Designing a nanobody against ribosomal silencing factor RsfS

RsfS, here from the Terrabacteria group, is a bacterial protein that keeps the ribosomal subunits from joining. The site studied spanned strands, loops and a helical stretch, mixing hydrophobic and charged side chains.

Target sequence: MSATSQAIQTARIAAQAANSKIGHDIVAFDVSQQLAIADVFLIVSGNSEPQVGAIVDEIVAKIIEKEDARPIRREGEREQRWVLLDYGDVVVHVQHQEDRALYNLERLWKDCPQIDLQLN

Starting nanobody (VHH): EVQLVESGGGLVQPGGSLRLSCAASGFSIRWIYAIHWVRRAPGKGEELVARIFPLLGDTYYADSVKGRFTISADISKNTAYLQMNSLRVEDTAVYYCARSAPGRGRSTNPSYFDHWGQGTLVTVSS

This is the structural model for those sequences.
């Protein structure tokens, strides 16, 4: 089973929003075979706590604008080092680059297919 | 509102077993937080007993409890557990469940724990 086209589109909106705020190391994985409750994991790095916050705000704003959707769950926003945005079928991790390197989160899904986020 | 609620404490004989539960609400234990068990005995300071970071699969145990205690998590119940086997009199303490701030999930420094439960008393006595 693969990620739905809706989940992929939501992930692409989020990735473009993150890219517009100079997020880096933006990757997404099709996790639908690994997890029953989600289709896509998106991971984004920012250079500083304020930039992590800006990336998060832009992702939330663009998904509202384009899909009229809000996260089911938002966590970590006070510290702005590792923020989780849970949209159900798409889960977004926005991390300070130091935490990205320290936790190496994407190794957990290295065997999952990557999603083409269509970032130019 | 973030809450952690411990349960399962009680009186047990040396060599016995207890299972402590830490029910979390207001956040998911699945993702970015680590859950810790910390104990305080009368006249002694705090001791980090065990930690689990469910997303990463990482666990930590104090040397004093290795081989006897096991920490686990049930994501569907949003609950962490501490299975305590082969209990000794020196394990007598109030056991607290605590959460690490995001990005601090591998820390053993309690100053990084941003939410604490009320504690559950474990008494080991013959």
């Amino acid at each position: 089973m693969s990620a739905t086209s809706q989940a992929i589109q939501t992930a692409r909106i989020a990735a473009q929003a993150a890219n517009s705020k100079i997020g880096h190391d933006i990757v997404a994985f099709d996790v639908s075979q690994q997890l029953a409750i989600a289709d896509v994991f998106l991971i984004v790095s920012g250079n500083s706590e304020p930039q992590v916050g800006a990336i998060v705000d832009e992702i939330v704003a663009k998904i509202i604008e384009k899909e009229d959707a809000r996260p089911i769950r938002r966590e970590g926003e006070r510290e702005q080092r590792w923020v989780l945005l849970d949209y159900g079928d798409v889960v977004v991790h926005v991390q300070h680059q130091e935490d990205r390197a320290l936790y190496n989160l994407e190794r957990l899904w290295k065997d999952c297919p990557q999603i083409d986020l269509q970032l130019n | 509102e973030v809450q952690l609620v411990e349960s399962g404490g009680g009186l047990v004989q040396p060599g016995g077993s207890l299972r402590l539960s830490c029910a979390a609400s207001g956040f998911s234990i699945r993702w970015i937080y680590a859950i810790h068990w910390v104990r305080r005995a009368p006249g002694k300071g705090e001791e980090l007993v065990a930690r689990i970071f469910p997303l990463l699969g990482d666990t930590y145990y104090a040397d004093s409890v290795k081989g006897r205690f096991t920490i686990s998590a049930d994501i569907s119940k949003n609950t962490a557990y501490l299975q305590m086997n082969s209990l000794r009199v020196e394990d007598t303490a109030v056991y607290y469940c605590a959460r690490s701030a995001p990005g601090r999930g591998r820390s053993t420094n309690p100053s990084y724990f941003d939410h604490w439960g009320q504690g559950t008393l474990v008494t080991v006595s013959s």

Residues are numbered sequentially along each chain, without an antibody scheme. All structures and outcomes were computed, not measured. Each variant was built on and compared with the current lead, initially the starting nanobody.

I32L+R104V changed binder I32 in CDR1, which lay against target E75 and W82, and binder R104 in CDR3, which grazed target Y103. This variant was predicted to bind more loosely. No reliable pose emerged, so neither mutation could be singled out.

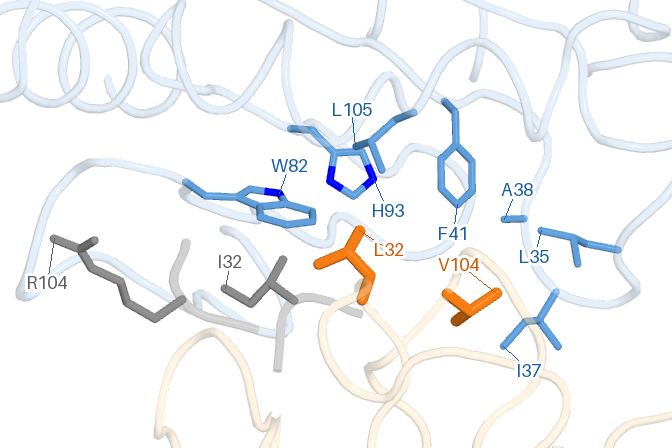
I32L+R104V near target F41, W82 and H93, with old side chains gray, new ones orange and target residues blue. In every panel, a dashed line is a polar contact in that particular model; some don't hold up in repeat predictions, and the text doesn't count them.

D58N removed a charge from a CDR2 residue with no consistent target contact. The mutation compromised predicted affinity and left the binder's placement uncertain. The contacts at this stage did not explain the loss.

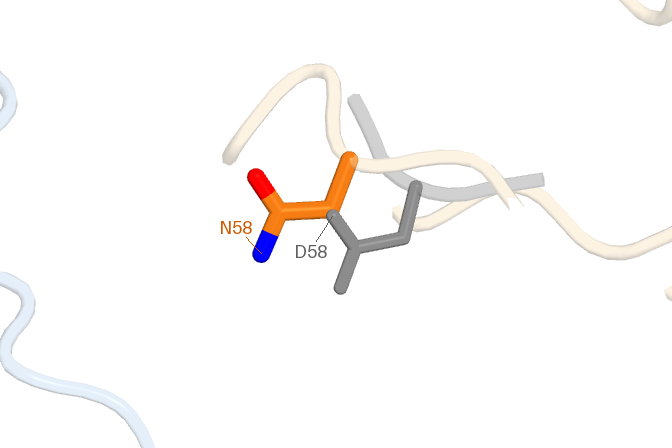
D58N, with no target residue close enough to draw.

G103R replaced a CDR3 glycine whose backbone hydrogen-bonded to target Y103. It appeared to impair modelled binding, and gave no dependable pose. The loop may have needed glycine's small size or flexibility to make that bond.

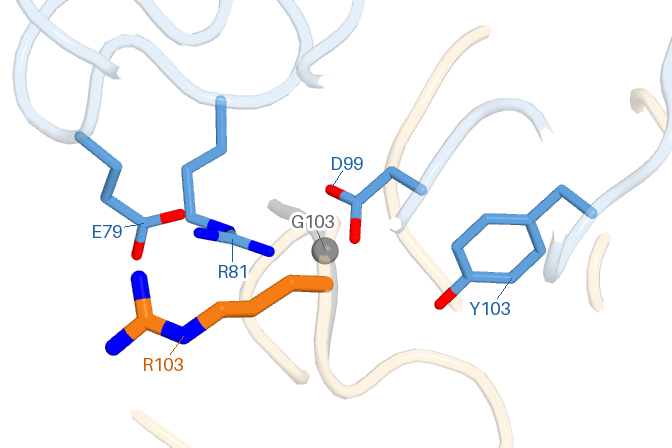
G103R near target E79, R81, D99 and Y103.

I32W+F53V altered two binder residues resting on target W82, with I32 also meeting target E75 and F53 meeting target Y103. The prediction was unfavorable, with no trustworthy pose. Moving aromatic bulk between these positions may have spoiled the fit around W82.

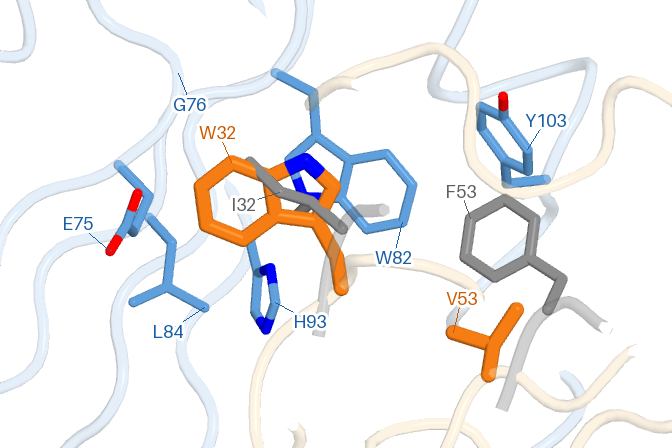
I32W+F53V near target E75, W82 and Y103.

F27M+R104I changed binder residues that only brushed target E75 and Y103, respectively. Under this pair, predicted affinity went down. The complex could not be modelled reliably, and such light contacts offered little explanation.

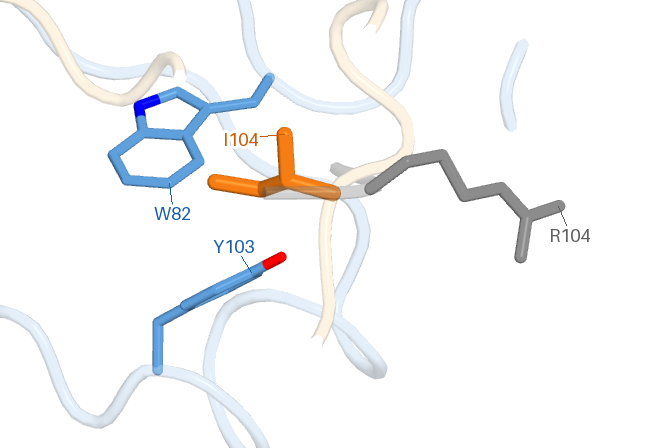
R104I laid onto the earlier design's pose, near target W82 and Y103.

I32N+Y33R replaced CDR1 neighbors that both leaned on target E75, with I32 also touching target W82. The computed binding call was a loss, and the pose was unresolved. Arginine might have seemed suited to a glutamate, but any attraction apparently failed to offset disturbed packing.

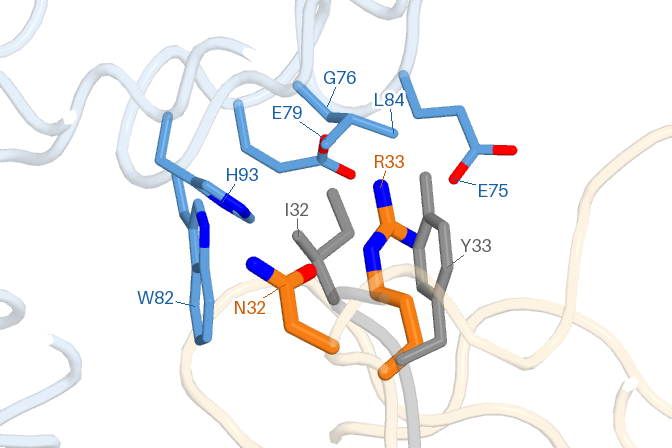
I32N+Y33R laid onto the earlier design's pose, near target E75, E79 and W82.

A101Q lengthened a CDR3 residue that just reached target E79. The variant was predicted to bind more tightly and became the current lead. Binder Q101 still only grazed E79, and binder L55 lost contact with target W109, so the contacts did not account for the gain.

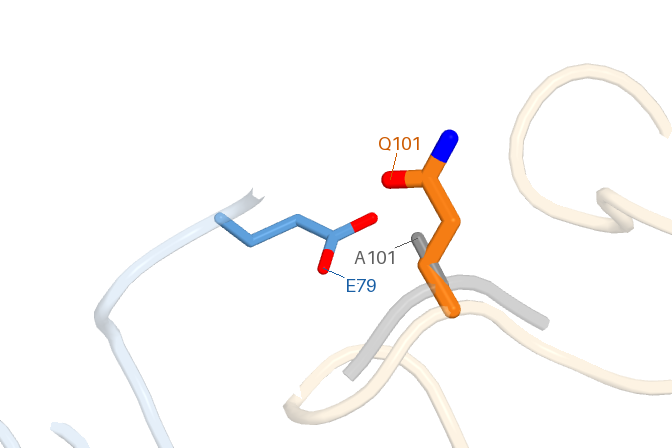
A101Q beside target E79.

R30S+Q101G shortened binder R30, which rested on target I37, and removed the new glutamine near target E79. The mutations severely compromised predicted affinity, leaving no credible pose. Lost packing, a floppier CDR3 or both could have been responsible.

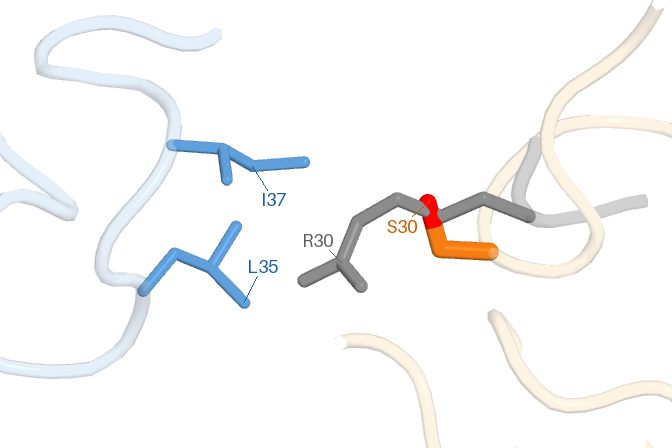
R30S near target L35 and I37.

G103F put an aromatic ring on the binder glycine whose backbone bonded to target Y103. It appeared to impair modelled binding greatly, and placement became unreliable. Charged and aromatic replacements had both fared poorly, suggesting a constraint of space or backbone shape.

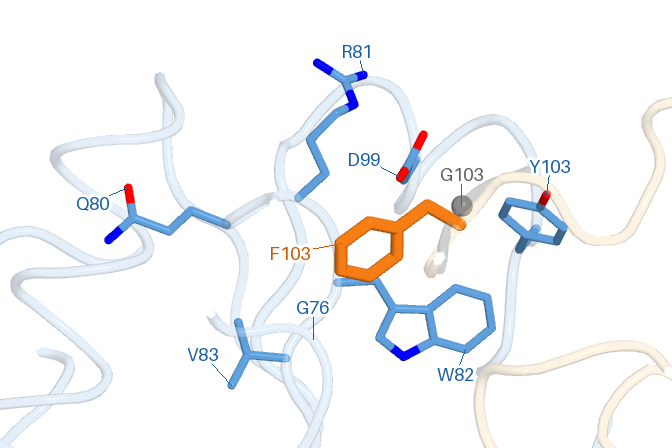
G103F laid onto the earlier design's pose, near target R81, W82 and Y103.

I32N, now alone, made a polar residue of the binder isoleucine nestled against target E75, W82 and L84. The prediction was strongly unfavorable, without a settled pose. Asparagine probably could not reproduce isoleucine's fit against this partly hydrophobic surface.

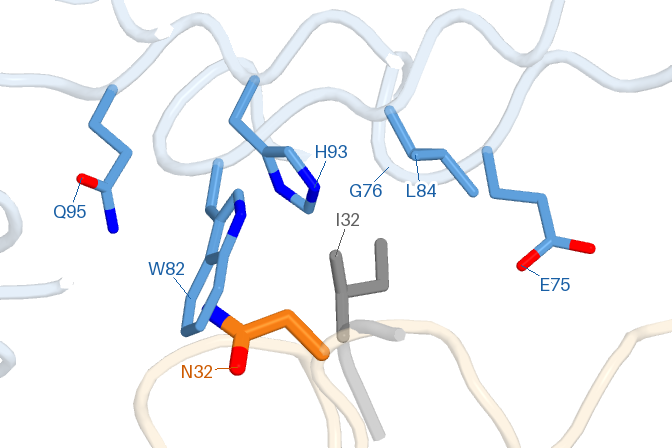
I32N laid onto the earlier design's pose, near target E75, W82 and L84.

S28R enlarged a CDR1 serine that touched target R73. Under this mutation, predicted affinity went down. The arginine kept that contact and gained a backbone hydrogen bond to target E75, while binder L55 regained target W109. However, it put a positive charge beside R73, and repulsion likely outweighed the additions.

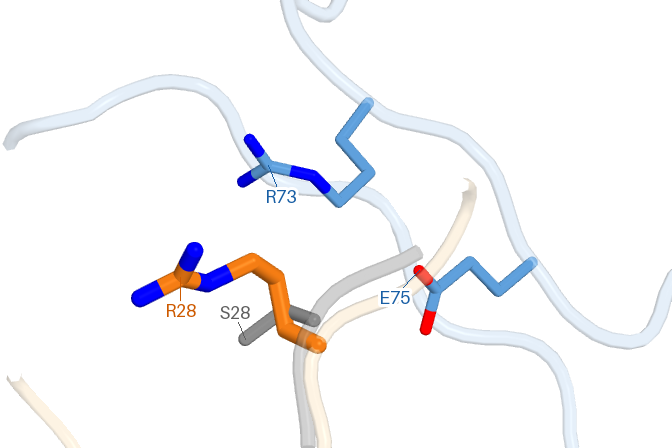
S28R near target R73 and E75.

R30F+R106Y replaced two binder arginines: R30 lay on target I37, and R106 lay on target Y103, close to the similarly charged target R107. The computed binding call was a gain, making this the current lead, with A101Q retained. Binder Y106 covered target L102 and Y103, binder Q101 settled against target E79, and binder F30 had no steady contact. Relief of repulsion and broader packing at 106 offered a plausible reason, though neither mutation was tested alone.

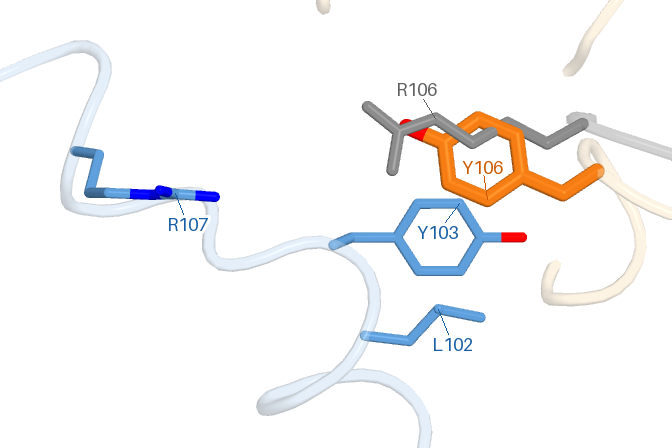
R106Y near target L102, Y103 and R107.

F27H+Q101H placed histidines at binder F27, which skimmed target E75, and binder Q101, which pressed on target E79. This variant was predicted to bind far more loosely. Without a reliable pose, disruption at E79 could not be separated from a possible change in CDR1 shape.

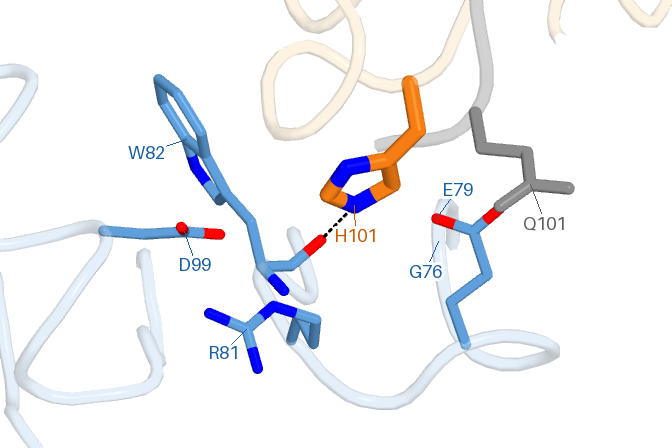
Q101H near target E79, R81 and W82.

W31F+G103I shrank binder W31, seated on target F41, L84 and V91, and enlarged the binder glycine bonded to target Y103. The mutations sharply compromised predicted affinity, and no convincing pose remained. Earlier results made the glycine replacement a suspect, leaving the cost of W31F unknown.

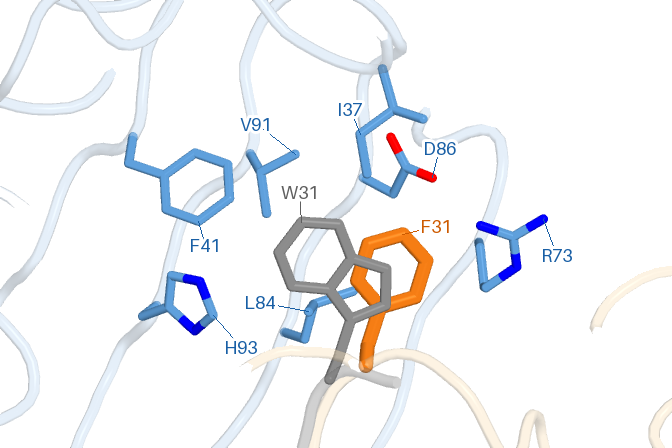
W31F near target I37, F41, L84 and V91.

L56P replaced a CDR2 leucine lying against target Y103. It appeared to impair modelled binding severely, with the binder's position left uncertain. Proline probably sacrificed hydrophobic reach and may also have distorted the loop.

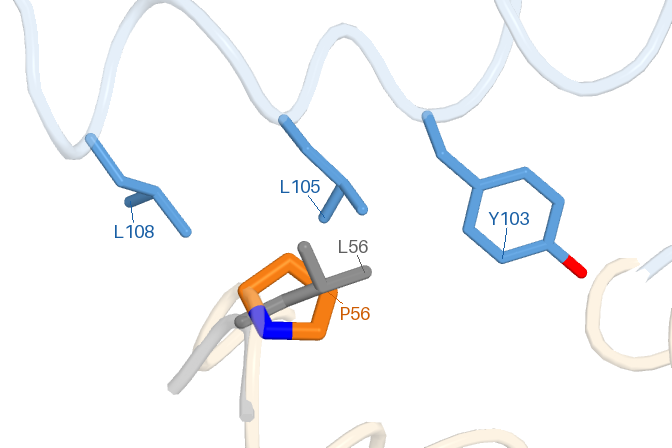
L56P near target Y103, L105 and L108.

W31L+G103Y again changed the binder tryptophan on target F41, L84 and V91, together with the glycine bonded to target Y103. The prediction was highly unfavorable and yielded no dependable complex. Leucine may have covered too little of the hydrophobic patch, but losing the glycine could have sufficed.

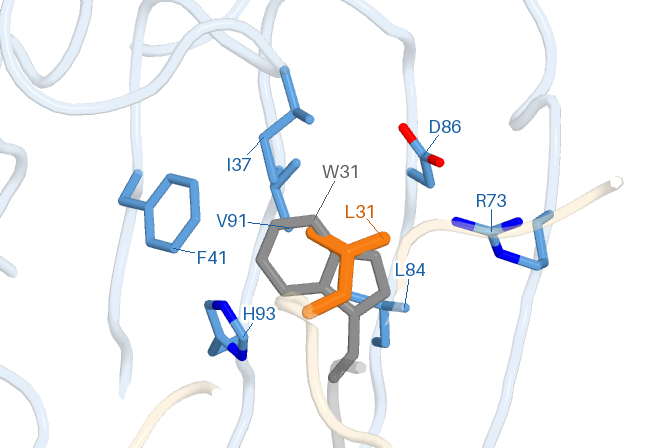
W31L near target I37, F41, L84 and V91.

L55Q+Y106F changed binder L55, which contacted target W82 and L108, and binder Y106, which contacted target L102 and Y103. Under this pair, predicted affinity went down steeply. Binder F106 kept the tyrosine's partners, whereas binder Q55 traded the leucine's for target L105. That pointed to a polar amide sitting poorly among hydrophobic residues, although the missing tyrosine hydroxyl could also have mattered.

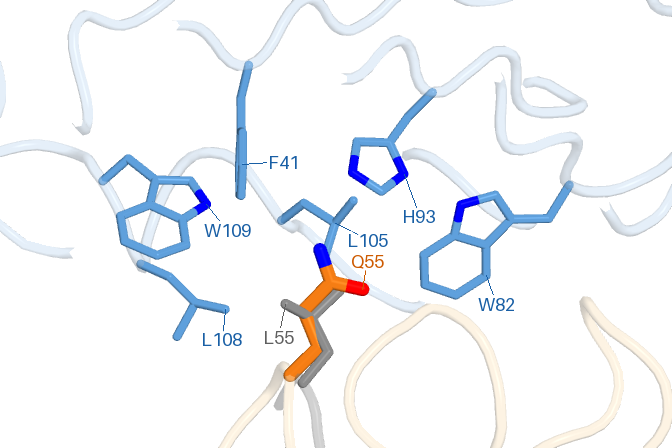
L55Q near target W82, L105 and L108.

I32T introduced a smaller, hydroxyl-bearing residue where the binder's isoleucine met target E75, W82 and L84. The computed binding call was a gain, and the variant became the current lead. Binder T32 stayed against W82 and made both backbone and side-chain hydrogen bonds to E75, while binder F30 picked up target L35. Threonine branches at its beta carbon as isoleucine does, unlike asparagine, leucine or tryptophan, so it probably preserved the local shape while giving the glutamate a polar partner.

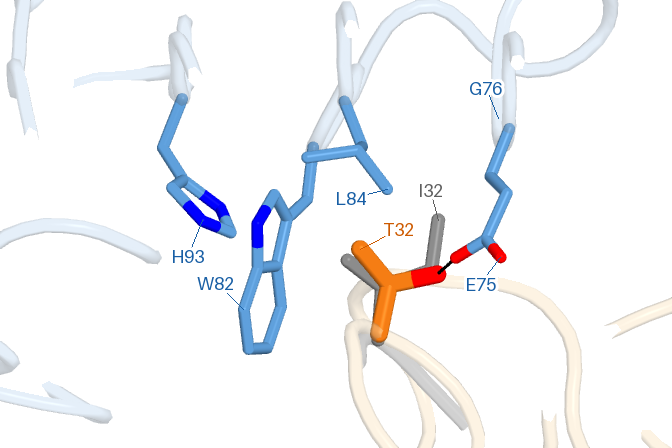
I32T near target E75, W82 and L84.

The best design overall carried R30F+I32T+A101Q+R106Y. Its interface was modelled with confidence, and it was predicted to bind far better than the starting nanobody.

Final sequence: EVQLVESGGGLVQPGGSLRLSCAASGFSIFWTYAIHWVRRAPGKGEELVARIFPLLGDTYYADSVKGRFTISADISKNTAYLQMNSLRVEDTAVYYCARSQPGRGYSTNPSYFDHWGQGTLVTVSS

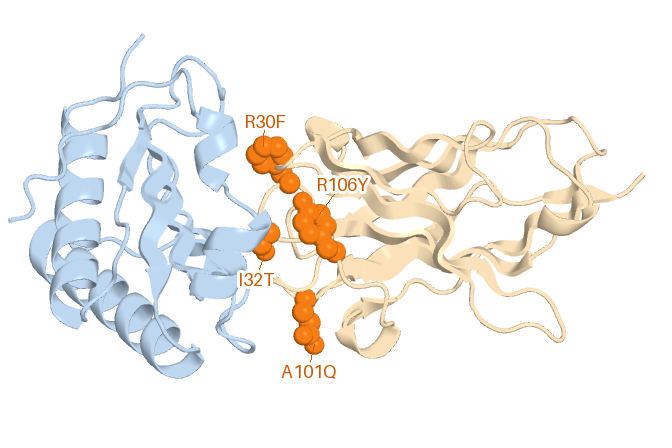
The whole final complex, with the target pale blue, the binder pale orange and side chains that differ from the start as orange spheres.

Taken together, the predictions favored a hydrophobic core with well-placed hydrogen bonds. In the final model, binder W31 covered target I37, F41, L84 and V91, and binder F30 lay on target L35 and I37. Binder F53, L55 and L56 supplied nonpolar side chains around target W82, Y103 and L108. At binder position 32, a beta-branched residue was preferred, especially threonine bonded to target E75.

In the binder's CDR3, the predictions favored glutamine at 101 beside target E79 and glycine at 103, which joined binder G105 in backbone bonding to target Y103. Tyrosine at 106, introduced together with F30, fitted against target L102 and Y103. Aspartate was also preferred to asparagine at binder position 58, and its salt bridge to target R107 in the final model suggested a possible reason.

The predictions argued against bulk at binder position 103, asparagine at 32, proline at 56 and, less certainly, a polar residue at 55. They also discouraged positive charge beside target R73 and perhaps R107. Like charges were not always prohibitive, however, since binder R104 remained near target R81, and binder D114 near target E79, in the best design.